# A nanobody against a plant cystatin, step by step

The starting design is a nanobody (VHH) that sits against the strands of a cystatin domain-containing protein from Rosoideae incertae sedis.

Target sequence: MLRARYVLALLTVLFPLLAAGTEQNDASGWKPVLDISDRLVIDIGKFAVYEYDQNNHKDLVFQNVTEGAYKDVKEGTQYRLVITVRDNDSTLNPNPVYQAIVFRRPWDRFKKLLSFVQISN

Starting nanobody: EVQLVESGGGLVQAGGSLRLSCAASGFNVSYNYMGWYRQAPGKQRVVVASIGIFGFTKYPDSVKGRFTISRDNAKNTVYLQMNSLKPEDTAVYYCAKGKNARAPIDHWGQGTQVTVSS

Here is the predicted structure of the unmutated complex.
Amino acid sequence: MLRARYVLALLTVLFPLLAAGTEQNDASGWKPVLDISDRLVIDIGKFAVYEYDQNNHKDLVFQNVTEGAYKDVKEGTQYRLVITVRDNDSTLNPNPVYQAIVFRRPWDRFKKLLSFVQISN
Amino acid sequence: EVQLVESGGGLVQAGGSLRLSCAASGFNVSYNYMGWYRQAPGKQRVVVASIGIFGFTKYPDSVKGRFTISRDNAKNTVYLQMNSLKPEDTAVYYCAKGKNARAPIDHWGQGTQVTVSS
Repeated sequence: MLRARYVLALLTVLFPLLAAGTEQNDASGWKPVLDISDRLVIDIGKFAVYEYDQNNHKDLVFQNVTEGAYKDVKEGTQYRLVITVRDNDSTLNPNPVYQAIVFRRPWDRFKKLLSFVQISN
Repeated sequence: EVQLVESGGGLVQAGGSLRLSCAASGFNVSYNYMGWYRQAPGKQRVVVASIGIFGFTKYPDSVKGRFTISRDNAKNTVYLQMNSLKPEDTAVYYCAKGKNARAPIDHWGQGTQVTVSS
């Protein structure tokens, strides 16, 4: 009985240490994309820029994904990406930054752009 | 004009705690990659905490479990809670702003001195 309490206390101390200050998930169920250079992530970013351009008659050129998160949902995955682009139509802000949200369903490769919003000048 | 103003540094005994603040202006901390760096005498400036746009934090092993970065978006302020301080934590601490963890930092604060006595 006393041995079990000491072992439990030791494990409790170790668990907070191992969890503290490393990789923390967003409280809303979003998890970090650990490899933002992964081909899938880059393809999702390119899709987002392409869809936005078509729907808004813009000429944005995809440059990079600089941060990503994902959230598993029914039938697929939502991705939130911070995307840098070159805006060929702007001389004052030629390299804007956008946040995109894209739903992806892997079995039929369906993608849908849910949000595309500029977040910095 | 982008400005970063650090405060909360000082002299503290080993084992003690300090909370640094970085008041930001000219941009929104919630849409930028923010970090804390430190520079000890004779050494290079190194990262000790970062927080991404989506709120994920990272720490080097030397401070993991002792330091915590956080932000208050309403006050446009970033914090560094430093616990269990050691003499080797003595340094000038800088708040930093960048586009991401791999891009060059584009703005620095003036720094705040932290001195941990044995």

Every complex described here is a computed model, and every binding outcome is a prediction drawn from such models, with nothing measured. Residues are numbered sequentially along each chain, without an antibody numbering scheme.

CDR2 makes most of the initial contact. Binder I53 and F54 form backbone hydrogen bonds with target E67 and rest on target V82, while F54 also covers target E67, G68, A69, R80, L81 and Q99. Binder F56 lies against target K31, P32 and A69. From CDR1, Y31 meets target I119, and from CDR3, N100 meets target T66. Each step alters the best design so far, called the template, and is judged against it.

## Y59->L

What does leucine do in place of this CDR2 tyrosine? The modelled interaction stays about as strong. Binder Y59 has no lasting contact, whereas L59, in a shifted pose, forms a main-chain hydrogen bond with the backbone of target G21. The added bond brings no evident gain, and the template is kept.

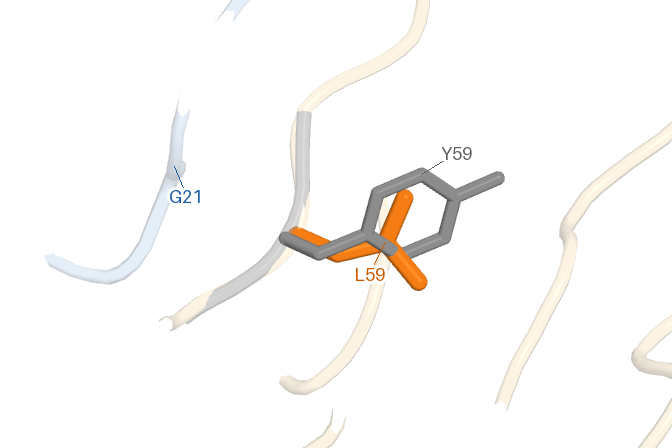
Y59->L near target G21, with the old binder laid onto the new pose, the old side chain gray, the new one orange and the target blue. Dashes in these pictures mark polar contacts in a single prediction; only those that persist from model to model count as bonds in the text.

## Y33->N/F54->H/K99->Y

How does the binder respond to a change in each CDR? The set is predicted to destabilize the complex greatly, and no reliable pose emerges. In the template, binder Y33 only grazes target E67 and binder K99 has no steady partner. That makes the extensively packed F54 the natural suspect, though this step cannot separate the changes. None is retained.

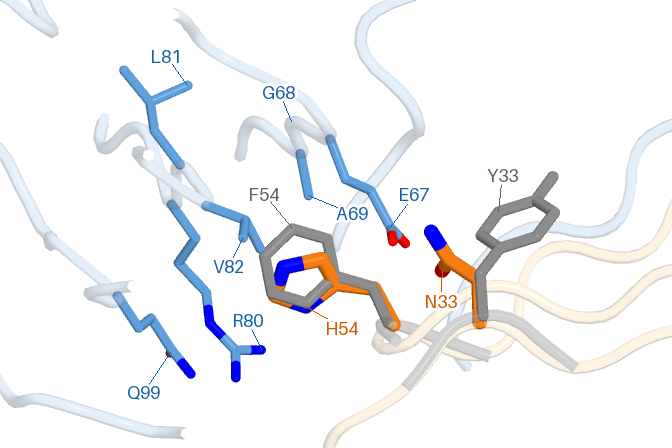
F54->H and Y33->N, laid onto the earlier pose, beside target E67 to A69, R80 to V82 and Q99.

## F54->I/F56->E/Y59->F

What if three aromatic residues of CDR2 are replaced together? The modelled interaction gets far weaker, and the binder cannot be placed with confidence. Binder F54 and F56 lose the rings that lay on target V82 and P32 respectively, and position 56 acquires a charge. Either could matter, but neither is tested alone here. The template stands.

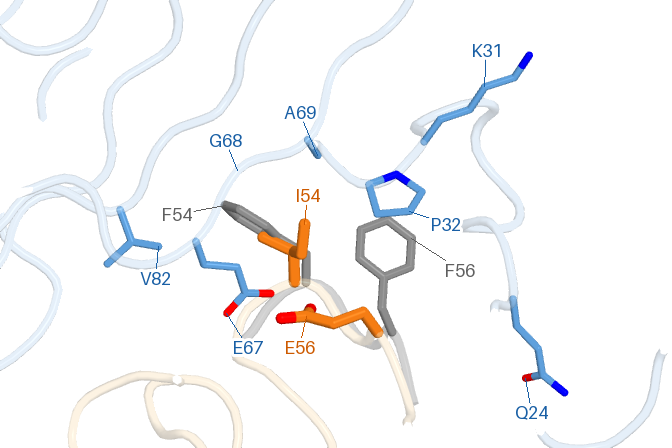
F54->I and F56->E, laid onto the earlier pose, with target K31, P32, E67 to A69 and V82.

## Y31->W/G52->K/F56->K

And a larger ring in CDR1, with two lysines in CDR2? A large destabilization is predicted, with no dependable pose. Beforehand, binder Y31 rests on target I119, binder G52 brushes target E67, and binder F56 lies on target K31, P32 and A69. Crowding or like charges near target K31 might be responsible, but the cause is unresolved. The changes are dropped.

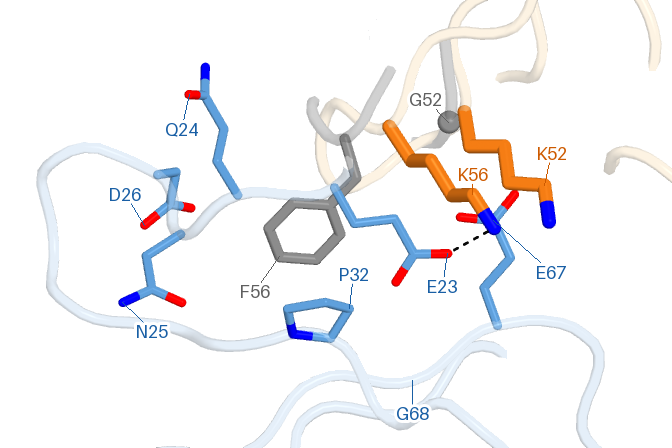
F56->K and G52->K among target E23 to D26, P32, E67 and G68.

## G52->L

What happens when this glycine acquires a leucine side chain? The change is predicted to stabilize the complex. Binder G52 hardly reaches target E67, while L52 packs against it. The pose adjusts, bringing binder I53 onto target I119 and binder R102 onto target T66. Glutamate has a hydrocarbon stem beneath its charge, which may be why leucine suits it. L52 enters the template.

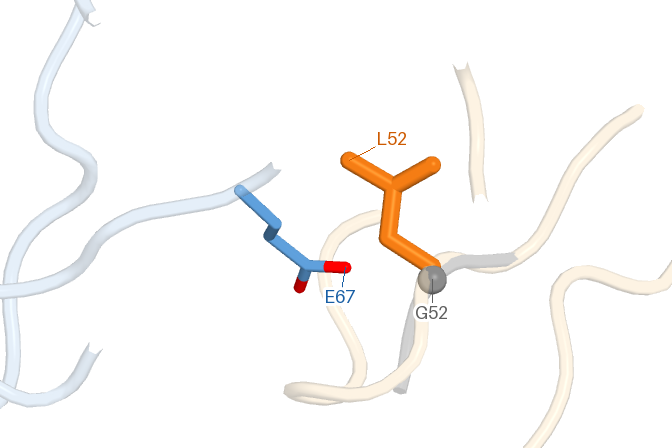
G52->L beside target E67, with the old binder laid onto the new pose.

## N32->S/F54->H/K97->N

With L52 present, how does histidine at 54 fare alongside two smaller polar residues? The modelled interaction becomes much weaker, leaving no trustworthy pose. Binder N32 and K97 have no steady target contacts to lose, although they could support the loops. Suspicion again falls on replacing F54, without proof, and the template is unchanged.

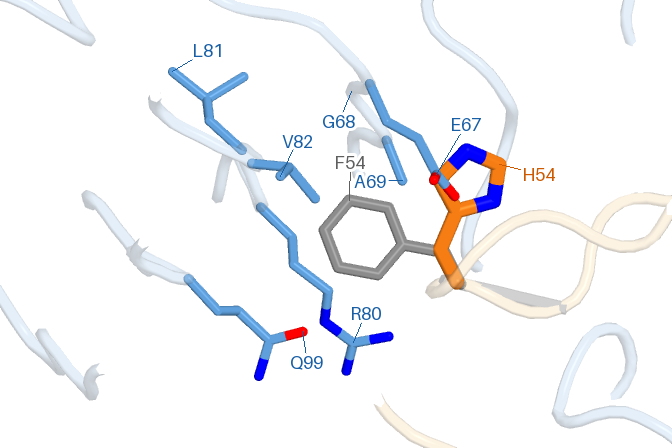
F54->H, laid onto the earlier pose, against target E67 to A69, R80 to V82 and Q99.

## A101->T

What comes of adding a hydroxyl group at this CDR3 position? Predicted stability is essentially unchanged. Binder A101 has no regular partner, whereas T101 hydrogen-bonds to the backbone of target T66. As the pose moves, binder Y31 gains target S120, but binder I53 leaves target I119. The gains and the loss may cancel, and the template keeps A101.

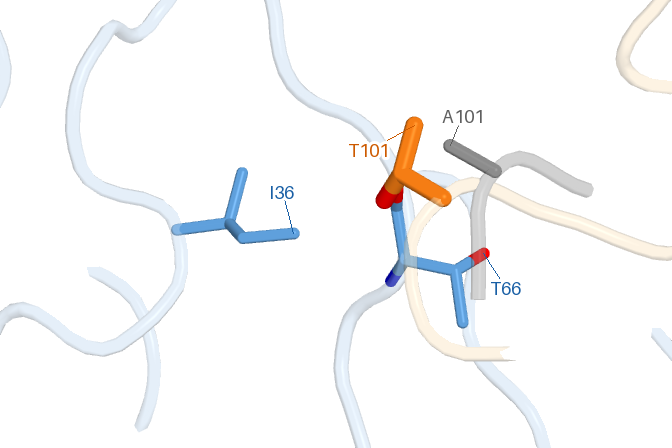
A101->T beside target I36 and T66.

## N100->H

How does histidine compare with asparagine next door? The modelled interaction gets stronger. Binder N100 packs only against target T66, while H100, with a shift in pose, also reaches target T84. The broader, flat ring plausibly spans these two strand threonines better than a small amide can. H100 is carried forward.

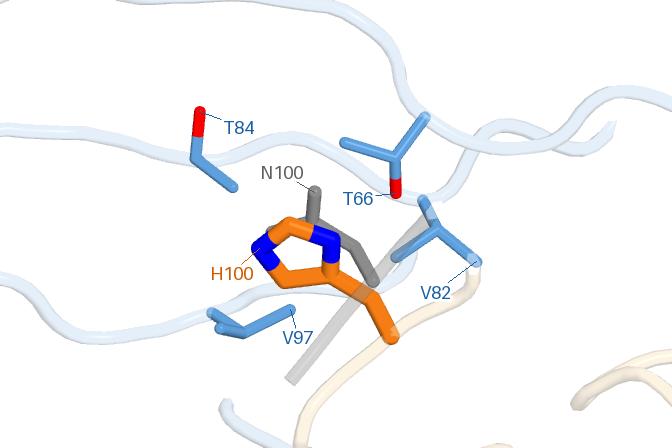
N100->H with target T66, V82, T84 and V97.

## F54->L

What follows when leucine replaces the ring at 54? The complex is predicted to become more stable. Binder L54 keeps the backbone hydrogen bond to target E67 and the packing on target E67, G68, R80 and V82, while giving up L81 and Q99. The pose shifts, and binder I53, F56 and K99 gain packing on target E67, W30 and V97 respectively. A smaller, still hydrophobic side chain may let its neighbours settle closer. The template takes L54.

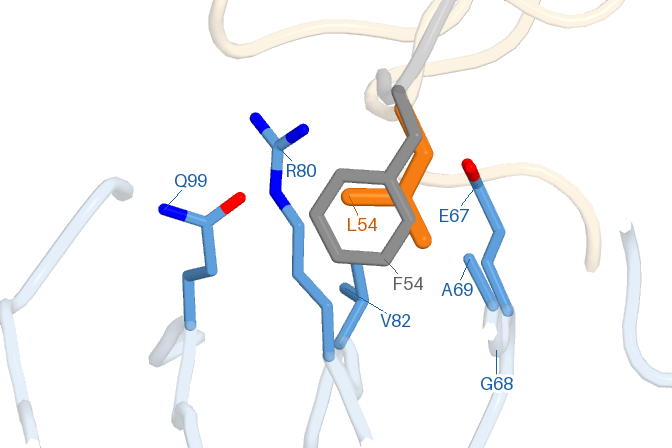
F54->L near target E67 to A69, R80, V82 and Q99, with the old binder laid onto the new pose.

## I53->A

What does trimming the adjacent isoleucine to alanine do? It is predicted to destabilize the complex severely. The backbone hydrogen bond to target E67 survives in a shifted pose, but the packing on target E67, V82 and I119 disappears. The bond alone is apparently insufficient without a nonpolar side chain to bridge those residues. The template retains I53.

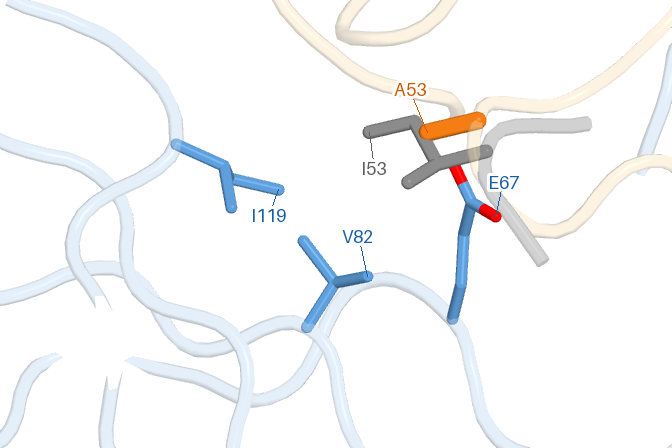
I53->A with target E67, V82 and I119.

## F27->M/N28->T/Y31->N

How does CDR1 fare with methionine, threonine and asparagine at these positions? The modelled interaction strengthens. Binder M27 lies against target N121, which F27 only skimmed. In the shifted pose, binder T28 pairs its backbone with that of N121, where N28 had no steady contact, and binder G26 adds a backbone hydrogen bond to the same residue.

Binder N31 preserves the packing on target I119 and hydrogen-bonds to target S120, including its backbone. CDR1 thus seems to fasten the target's C-terminal tail. The credit belongs to the group, and all three changes join the template.

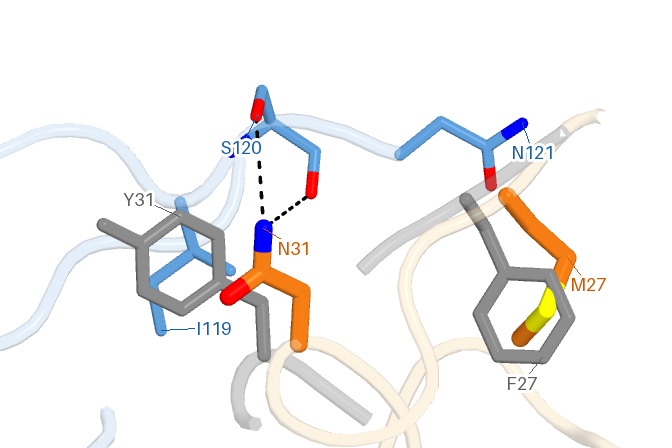
Y31->N and F27->M along target I119, S120 and N121.

## I53->K

What about a positive charge at 53, close to target E67? The modelled interaction weakens sharply. Binder K53 keeps the backbone bond and packing with E67 but loses target V82 and I119. The pose moves, and binder K99, H100 and R102 come off target V97, T84 and T66 respectively. Together with the alanine result, this suggests that the site needs hydrophobic bulk, so I53 stays.

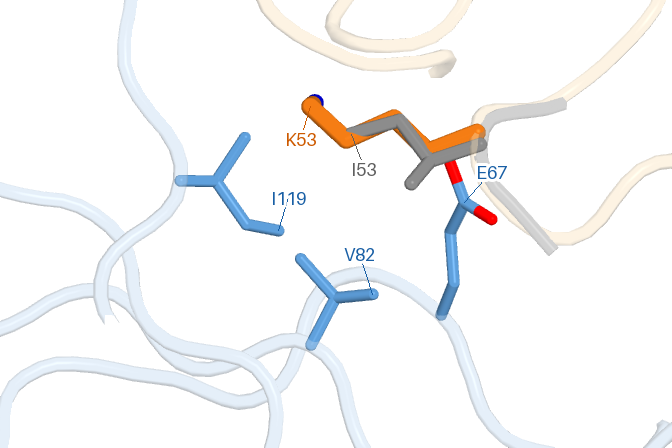
I53->K with target E67, V82 and I119.

## F56->V

How does valine serve in place of phenylalanine at 56? It is predicted to destabilize the complex. Binder F56 covers target K31, P32 and A69, whereas V56 makes only glancing contact with P32. Valine is hydrophobic too, but probably too short, and it lacks the flat face that stacks well on proline. F56 remains.

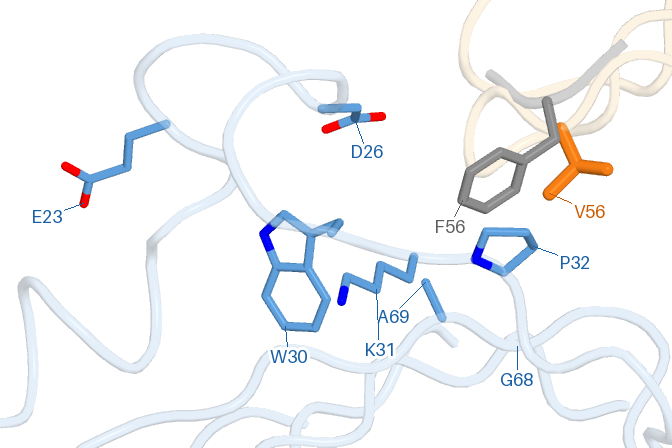
F56->V near target W30, K31, P32, G68 and A69.

## R102->Y

What is the effect of trading this CDR3 arginine for tyrosine? The modelled interaction holds roughly level. Both side chains lie against target I36 and T66, which suggests that this contact depends more on a sizeable packing surface than on charge. The template keeps R102.

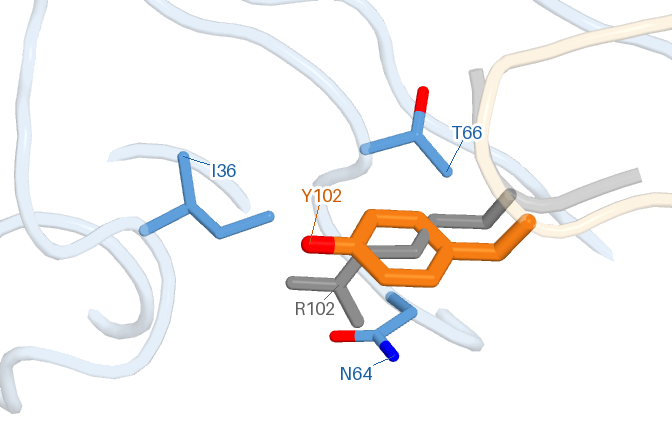
R102->Y beside target I36, N64 and T66.

## L52->A/L54->F/H100->N

What if 52 becomes alanine while 54 and 100 return to their starting residues? The modelled interaction gets weaker. Binder A52 scarcely reaches target E67, and binder N100 lacks the contact with target T84, although binder F54 regains target L81 and Q99. With the pose shifted, binder I53 stops packing on target E67 and I119, and binder K99 loses a hydrogen bond to the backbone of target N95. This agrees with the earlier single changes, and the set is not adopted.

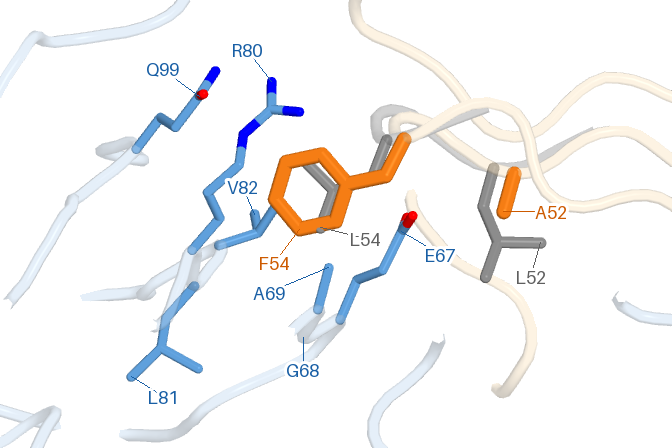
L54->F and L52->A against target E67 to A69, R80 to V82 and Q99.

## L54->H

What does histidine at 54 do by itself? It is predicted to destabilize the complex drastically. Binder L54 sits on target E67, G68, R80 and V82, while H54 yields no credible pose. Since the larger phenylalanine is accommodated, polarity is a likelier cause than size. This also supports the suspicion about the earlier sets containing H54. The template keeps leucine.

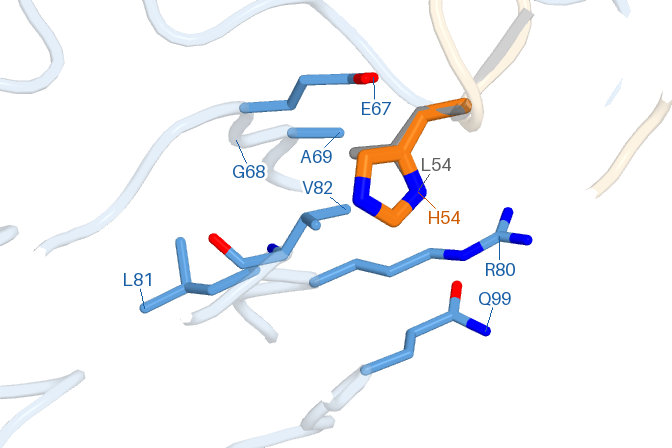
L54->H, laid onto the earlier pose, against target E67 to A69, R80 to V82 and Q99.

## The resulting design and what the target asks of it

The best design of the series carries F27->M/N28->T/Y31->N/G52->L/F54->L/N100->H. It is predicted to form a far more stable complex than the start, and its interface is modelled with confidence.

Final nanobody: EVQLVESGGGLVQAGGSLRLSCAASGMTVSNNYMGWYRQAPGKQRVVVASILILGFTKYPDSVKGRFTISRDNAKNTVYLQMNSLKPEDTAVYYCAKGKHARAPIDHWGQGTQVTVSS

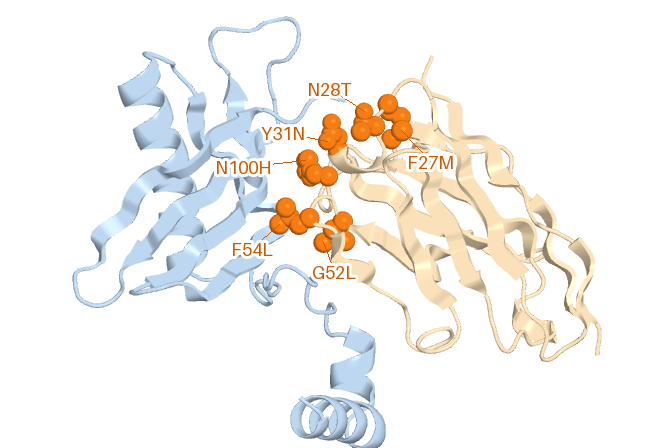
The whole final complex, with the target pale blue, the binder pale orange and the side chains that differ from the start as orange spheres.

The predictions favor a hydrophobic CDR2 over target E67, G68, R80 and V82, held by backbone hydrogen bonds to E67. That means leucine at binder 52, isoleucine at 53 to bridge target V82 and I119, and leucine ahead of phenylalanine at 54. At binder 56, they favor an aromatic ring that reaches target K31, P32 and A69.

Around this core, the models prefer a CDR1 that hydrogen-bonds to target S120 and N121, as the loop bearing M27, T28 and N31 does, and a histidine at binder 100 spanning target T66 and T84. Binder 102 accepts arginine or tyrosine, and the extra hydrogen bonds at 59 and 101 bring no clear predicted benefit.

The predictions argue against a tiny or charged residue at binder 53, a polar ring at 54 and a short side chain at 56. Even beside the acidic target E67, they favor well-fitted nonpolar side chains.